Target, the ribosomal RNA small subunit methyltransferase G from Chloroflexota: MIQPQRLANHTQALFDVTLDDSQLDHMAFYAREMLDWHTNRANLTGITEPEAVEIRHFLDSLSVLLLDIPSGARVADVGAGAGFPGLVLKIARPDLHVTLIESVGKKTAFLKHVVAALELADVDVLQTRAETLGQDYDYRESFDLVVARAVAKLPVLVEYMLPLSRVDGICCAMKGSSALAEVNDANPAIETLGGHFARMHSVSLPNVDEPHMLVIIEKVRMTPSAFPRRAGIPTKRPIHEEA

Starting binder, a nanobody (VHH) of 126 residues: QVQLVESGGGLVQAGGSLRLSCAVSGRIPSSLAVGWFRQAPGKEREFVAGISWSGGSSYVADSAKGRFTISRDNAKNSVYLQMDSLKPEDTALYYCAAVDSYLTPRRAFKGGDLYWGQGTQVTVSS

Here is the predicted structure of the unmutated complex.
Amino acid sequence: MIQPQRLANHTQALFDVTLDDSQLDHMAFYAREMLDWHTNRANLTGITEPEAVEIRHFLDSLSVLLLDIPSGARVADVGAGAGFPGLVLKIARPDLHVTLIESVGKKTAFLKHVVAALELADVDVLQTRAETLGQDYDYRESFDLVVARAVAKLPVLVEYMLPLSRVDGICCAMKGSSALAEVNDANPAIETLGGHFARMHSVSLPNVDEPHMLVIIEKVRMTPSAFPRRAGIPTKRPIHEEA
Amino acid sequence: QVQLVESGGGLVQAGGSLRLSCAVSGRIPSSLAVGWFRQAPGKEREFVAGISWSGGSSYVADSAKGRFTISRDNAKNSVYLQMDSLKPEDTALYYCAAVDSYLTPRRAFKGGDLYWGQGTQVTVSS
Repeated sequence: MIQPQRLANHTQALFDVTLDDSQLDHMAFYAREMLDWHTNRANLTGITEPEAVEIRHFLDSLSVLLLDIPSGARVADVGAGAGFPGLVLKIARPDLHVTLIESVGKKTAFLKHVVAALELADVDVLQTRAETLGQDYDYRESFDLVVARAVAKLPVLVEYMLPLSRVDGICCAMKGSSALAEVNDANPAIETLGGHFARMHSVSLPNVDEPHMLVIIEKVRMTPSAFPRRAGIPTKRPIHEEA
Repeated sequence: QVQLVESGGGLVQAGGSLRLSCAVSGRIPSSLAVGWFRQAPGKEREFVAGISWSGGSSYVADSAKGRFTISRDNAKNSVYLQMDSLKPEDTALYYCAAVDSYLTPRRAFKGGDLYWGQGTQVTVSS
């Protein structure tokens, strides 16, 4: 199972974040429940070795806390999966209002189970496509921070994320070694959707040789009403360079 | 370009208080962090406190924790350093600084190109 003290030590050393005992207990319960559910109920994750879960799921998710996230911020996690990073962020920052967006019912069932078991307030688990939510008046352009990990290549991913971000809000895409190339490919989509690529921040994770990158995109204008396009279109026809 | 204008420095007795002001003008990005550094004679410039422009997050260095408070007034585009329980070792030239960063104030001032004010002198007599 994950080792809470090791997670706490890495989180403090790498991200200047102190996790209290209750938060660490919640992380340990979440990790145990994820692995038990993965084995006994539904396939949730490709990573099941406990130290890899600790580093590549939990610590990786906590790297988002390097960003300046306002108190009480509304956070959307696009393609939340088993809850990384969104649910980990909620445990570390209970003040956040987190919306976990995941289209797969088996995954949302797991997310709802953990939220209920830990009695987490101000968490919405929505079984829906990001394209649909991005046209929903109650959610469109309403989030202070939009995060995503392992969902799509950046040209597609920004069409999921930017319509949810409020003007002056931030989108953070968690990427690996391909981050720079993906940003270059995505720049026309970013501009079309009302965003601006601000910077890329490199994060070093213990025992991980690959780069981990936080790609920061600022929402600088409203997204045109045509976007996001209907479910499936962004994947089939990513927004590309306009000459 | 961000412009920074400090005010509020002066001479004060040990145990006293001062409030420094930094007026921020020009093109202000949402990602701006604003803070205070100080430089005592013969020492390197050191971070004192910082606050994010849009998020309200703040950080105060250990040497000033519990005595100094940083705050922001959105309506006046100003950042304040309230300095209480001043000691002679707080004597320094205090600079307002700004940086365009999405990182927490604790991290934002460690890298990147900082914009600097002219500085305001704080002198604490024993």

The site combines helical residues of the target (L14, F15, L65, L66), strand residues (D168, I170, A198, R199, H201, I216, E218) and loop residues (D16, L67 to P70, R166). Numbering runs sequentially along each chain and follows no antibody scheme. All complexes described here are models, and the binding outcomes drawn from them are predictions, not measurements.

In the starting design, the binder's CDR3 makes most of the contacts. Y102 lies against target I170, A198, R199 and I216 and hydrogen bonds to E218, while L103 rests on L66 and H201. The backbones of Y102 and T104 pair with those of target D68 and L66, respectively, and R106 and R107 form salt bridges with target D16. In CDR2, S52 and S57 hydrogen bond to target D68, and in CDR1, S30 sits against target D168.

The first mutant, S30D, ranks worse than the starting design. The original CDR1 serine lies against target D168, but with aspartate the model cannot place the binder reliably, so there are no new contacts to interpret. Repulsion is a plausible cause, since the change brings a carboxylate toward the target's acidic D168 and E218. The serine is kept.

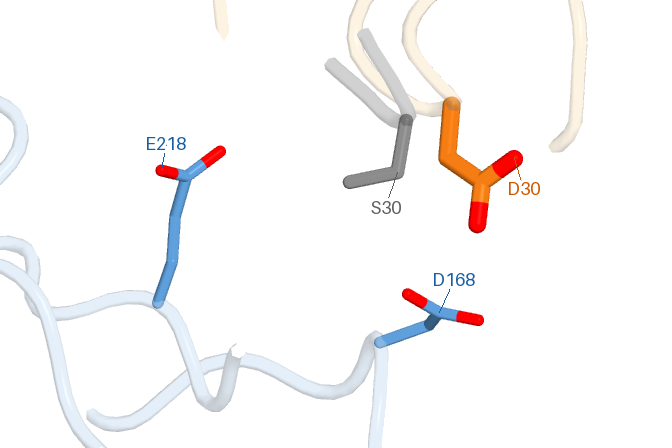
S30D beside target D168 and E218, with the old side chain in gray, the new one in orange and target residues in blue. In every panel, a dashed line is a polar contact in that particular model; a bond that most other predictions lack is treated as absent in the text.

S101L is disfavored by the calculation. In CDR3, S101 only grazes target R199, and the leucine mutant yields no dependable binding geometry. A larger, nonpolar side chain may crowd this spot or disturb the loop, although the contacts do not establish a cause. The starting design remains the best so far.

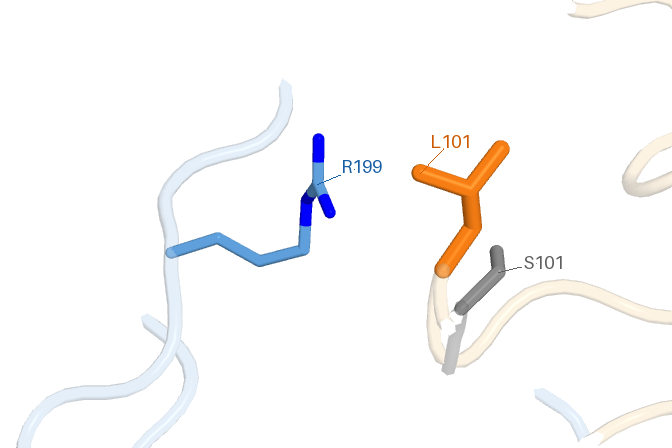
S101L shown with target R199.

With G55V, the binder is more likely to bind, by the model. The CDR2 glycine makes only glancing contact with target D68, P70 and S71, whereas valine settles against D68 and P70. A proline ring offers a nonpolar surface, and the gain probably comes from covering it with a side chain that glycine lacks. This mutant becomes the best design so far.

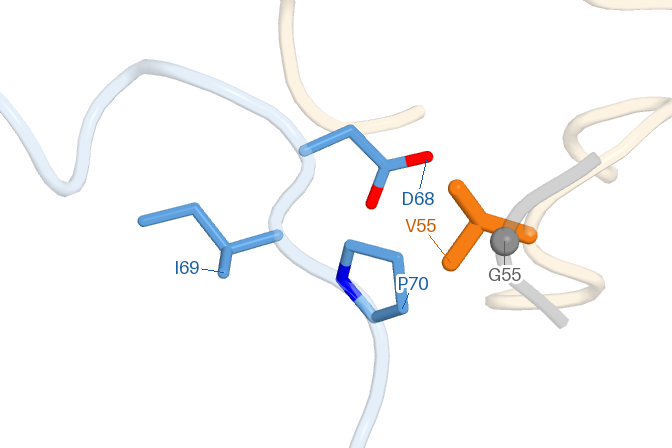
G55V next to target D68, I69 and P70.

Adding R107Q gives a mutant that ranks better. The CDR3 arginine forms a salt bridge with target D16, hydrogen bonds to the backbone of L14 and leans on L66. Glutamine keeps the L66 contact and hydrogen bonds to D16, and the binder's K110 now forms a salt bridge with that aspartate. The charge pairing has thus moved to another residue, which may be why a shorter, neutral side chain suits position 107. The change is carried forward.

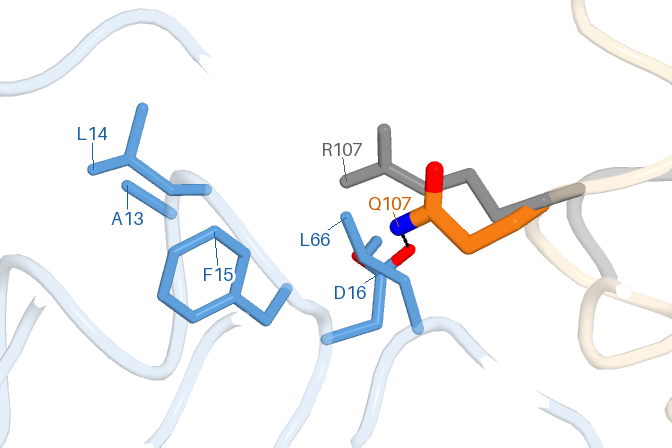
R107Q with target A13, L14, F15, D16 and L66.

The calculation favors R106Q at the neighboring position. Glutamine stays against target D16, as the arginine does, but replaces the salt bridge with a hydrogen bond. The contacts alone do not explain the gain. One possibility is that, with binder K110 already paired to D16, another positive charge nearby costs more in repulsion and lost hydration than it returns. The best design so far now carries G55V/R106Q/R107Q.

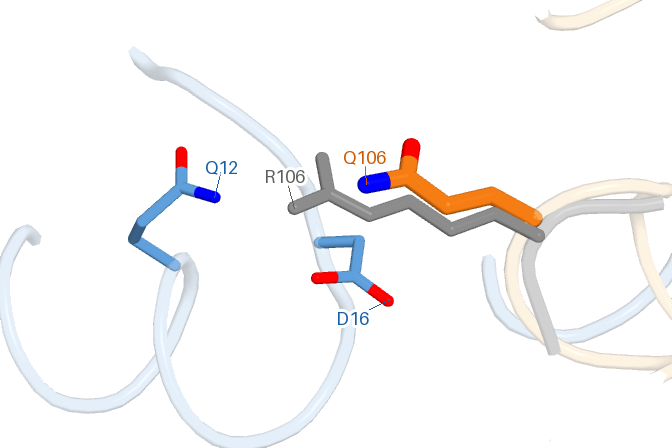
R106Q near target Q12 and D16.

S52D ranks far worse. The CDR2 serine hydrogen bonds to target D68, and once it is replaced the model finds no trustworthy arrangement of the two proteins. Aspartate normally cannot donate a hydrogen bond through its side chain, and here it would set one negative charge against another, which likely accounts for the large loss. S52 is retained.

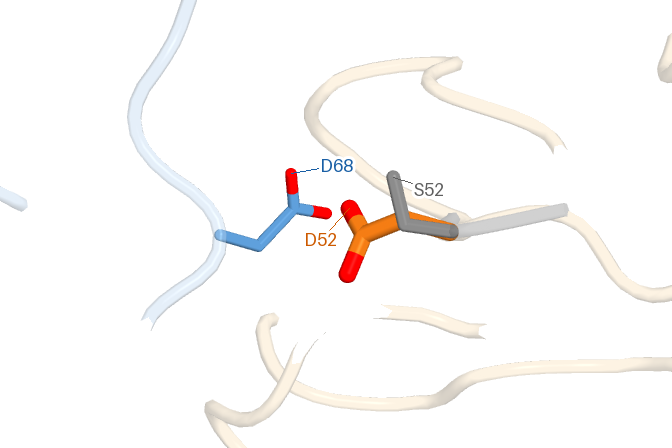
S52D beside target D68.

The combined mutant S30R/S57N/Y102F is favored over the best design so far. S30, which by this stage hydrogen bonds to target E218, gives way to an arginine that forms a salt bridge with D168, though it also approaches the like charge of target R166. N57 preserves the serine's hydrogen bond to target D68 and adds one to the backbone of I69.

F102 loses the tyrosine hydroxyl and its hydrogen bond to target E218, but its ring lies against I170, A198, R199, I216 and E218, and its backbone still pairs with D68. Because the changes arrive together, the gain cannot be assigned to any one of them. All three are carried forward.

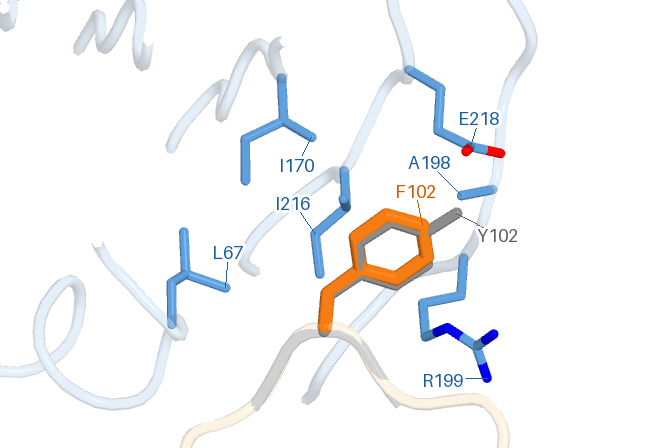
Y102F among target L67, I170, A198, R199, I216 and E218.

T104M makes the binder less likely to bind, by the model. Methionine keeps the backbone hydrogen bond from this CDR3 position to target L66 and adds contact with D68, while binder L103 gains contact with L67. However, binder Q107 loses the hydrogen bond to the backbone of target L14 that it makes in the best design so far. The longer side chain may shift the loop, and the added packing does not appear to compensate. Threonine stays.

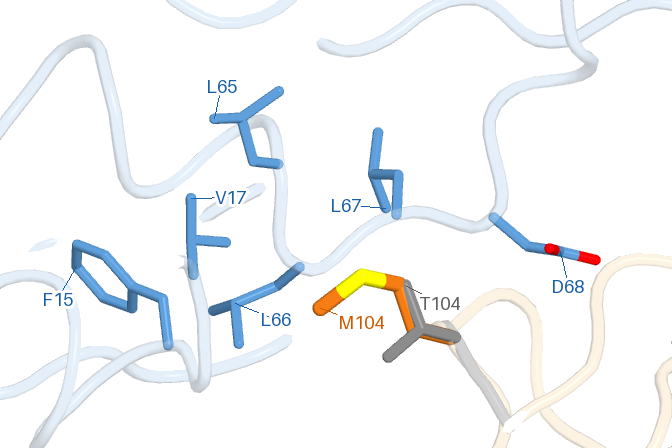
T104M with target F15, V17, L65, L66, L67 and D68.

The F102V mutant ranks worse. Valine maintains the backbone pairing with target D68, but of the surface covered by phenylalanine it reaches only I216. Elsewhere, binder L103 loses contact with target H201 and Q107 loses its bond to L14. A new hydrogen bond from binder S31 to target E218 and the separation of binder R30 from target R166 do not make up the difference. Nonpolar character alone seems insufficient for this broad patch, and F102 is kept.

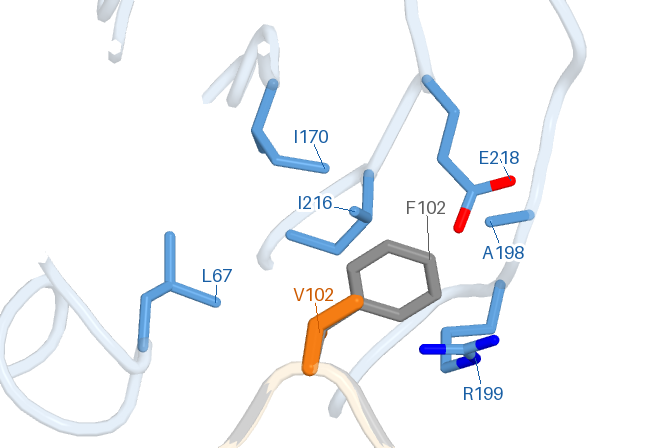
F102V among target L67, I170, A198, R199, I216 and E218.

V55I leaves the ranking essentially unchanged. Isoleucine rests on target D68 and P70 just as valine does, and its extra carbon finds no new partner. A small branched side chain appears to be enough at this CDR2 position, so the valine remains.

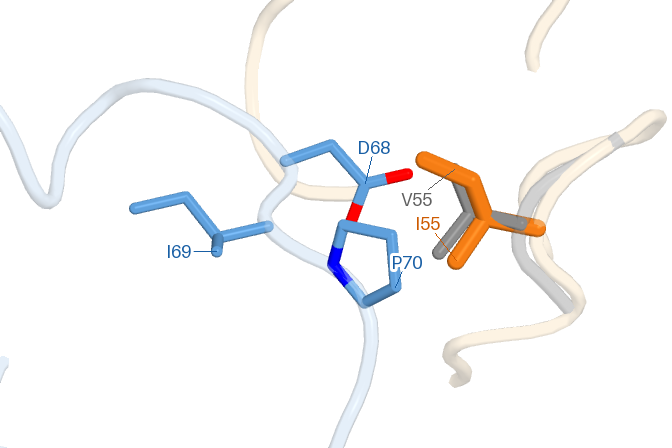
V55I next to target D68, I69 and P70.

For F102H, the calculation shows no clear preference. Histidine keeps the backbone bond to target D68 and lies against I170, R199, I216 and E218. It gives up the contact with A198 but hydrogen bonds to R199 and E218. Set beside the valine result, this suggests that the patch suits a flat ring, with polar bonds able to offset some lost nonpolar contact. The best design so far keeps phenylalanine.

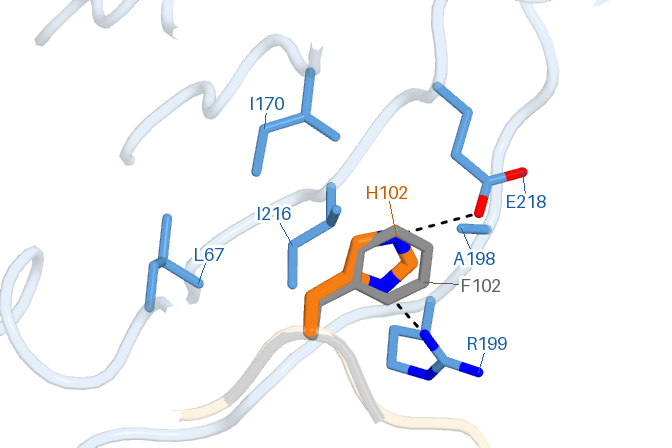
F102H among target L67, I170, A198, R199, I216 and E218.

R30H is about as likely to bind as the best design so far, by the model. Histidine still touches target D168, but both the salt bridge and the close approach to target R166 disappear. The lost attraction and the relieved repulsion may cancel, or both may matter little. In either case the salt bridge appears dispensable. R30 stays in place.

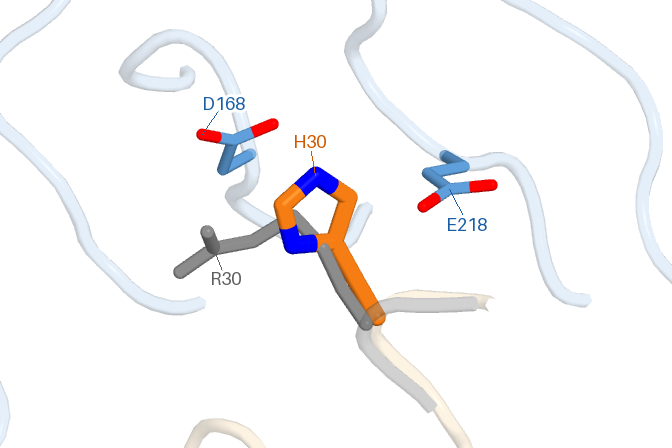
R30H beside target D168 and E218.

The calculation disfavors R30K/L103T/Q106K. K30 retains the salt bridge with target D168 without the close approach to R166, and K106 forms a salt bridge with D16, which the glutamine now only touches. T103 still meets target L66 but no longer reaches H201, and binder Q107 loses its bond to the L14 backbone. Reduced packing at 103 could be responsible, as could the return of positive charge at 106, but this mutant does not separate the effects. None of the changes is kept.

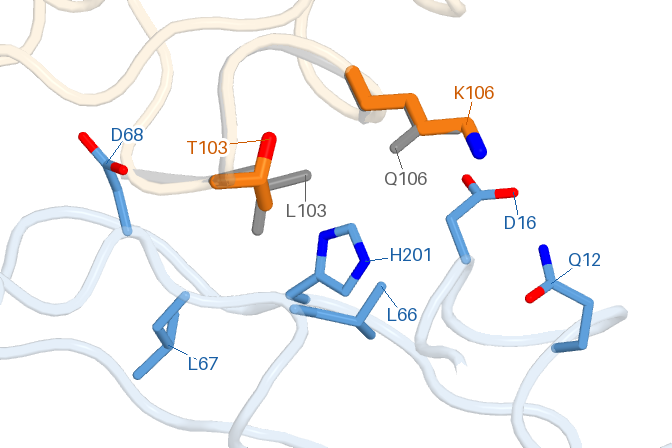
L103T and Q106K with target Q12, D16, L66, L67, D68 and H201.

L103G ranks far worse than the best design so far. Leucine lies across target L66 and H201, whereas glycine merely brushes L66, L67 and D68, and the bond from binder Q107 to target L14 is again lost. Removing the side chain probably leaves a nonpolar surface uncovered and may also loosen CDR3. This single change supports an important role for the leucine, which is retained.

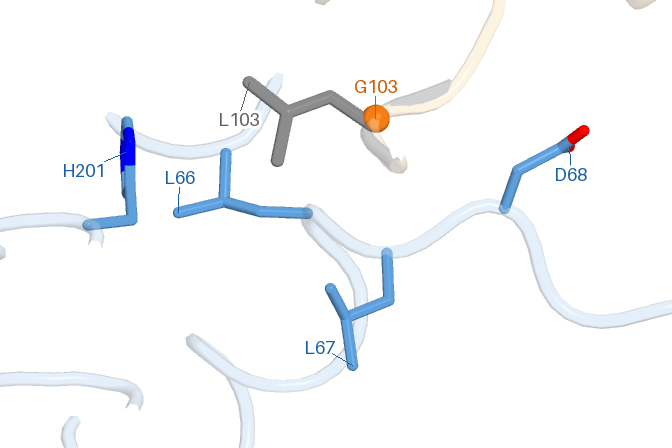
L103G with target L66, L67, D68 and H201.

The best design overall is S30R/G55V/S57N/Y102F/R106Q/R107Q. It ranks far better than the starting design, and its interface is predicted with confidence.

Final sequence: QVQLVESGGGLVQAGGSLRLSCAVSGRIPRSLAVGWFRQAPGKEREFVAGISWSVGNSYVADSAKGRFTISRDNAKNSVYLQMDSLKPEDTALYYCAAVDSFLTPQQAFKGGDLYWGQGTQVTVSS

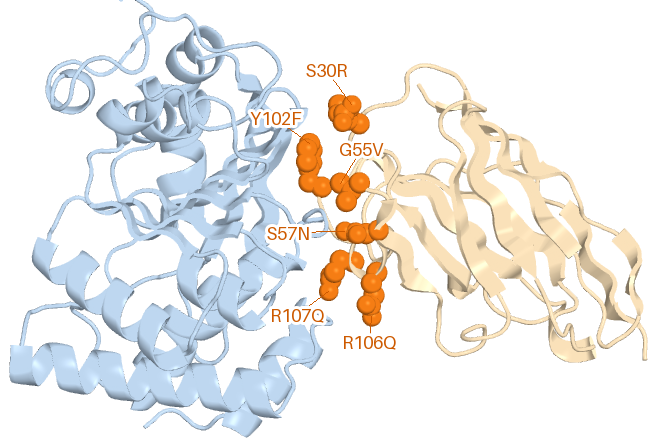
The whole final complex, with the target in pale blue, the binder in pale orange and side chains that differ from the start as orange spheres.

Against this target, the predictions favor an interface centered on binder positions 102 to 104, with backbone hydrogen bonds to target L66 and D68. Position 102 calls for a ring, phenylalanine or histidine, over the patch around target I170, R199 and I216. Position 103 is best served by leucine spanning L66 and H201, and 104 by threonine over methionine. Near target D16, the preference is for neutral glutamines at 106 and 107, with binder K110 supplying the salt bridge. Binder D100 pairs with target R199 in the final model, though neither it nor K110 is varied.

In CDR2, the predictions favor valine or isoleucine at 55 against target P70, with neutral hydrogen bond donors, S52 and N57, facing D68. Position 30 accepts arginine or histidine beside target D168. The changes to avoid are aspartate at 30 or 52, where it faces acidic target residues, longer nonpolar side chains at 101 or 104, and smaller ones that give up the packing at 102 or 103.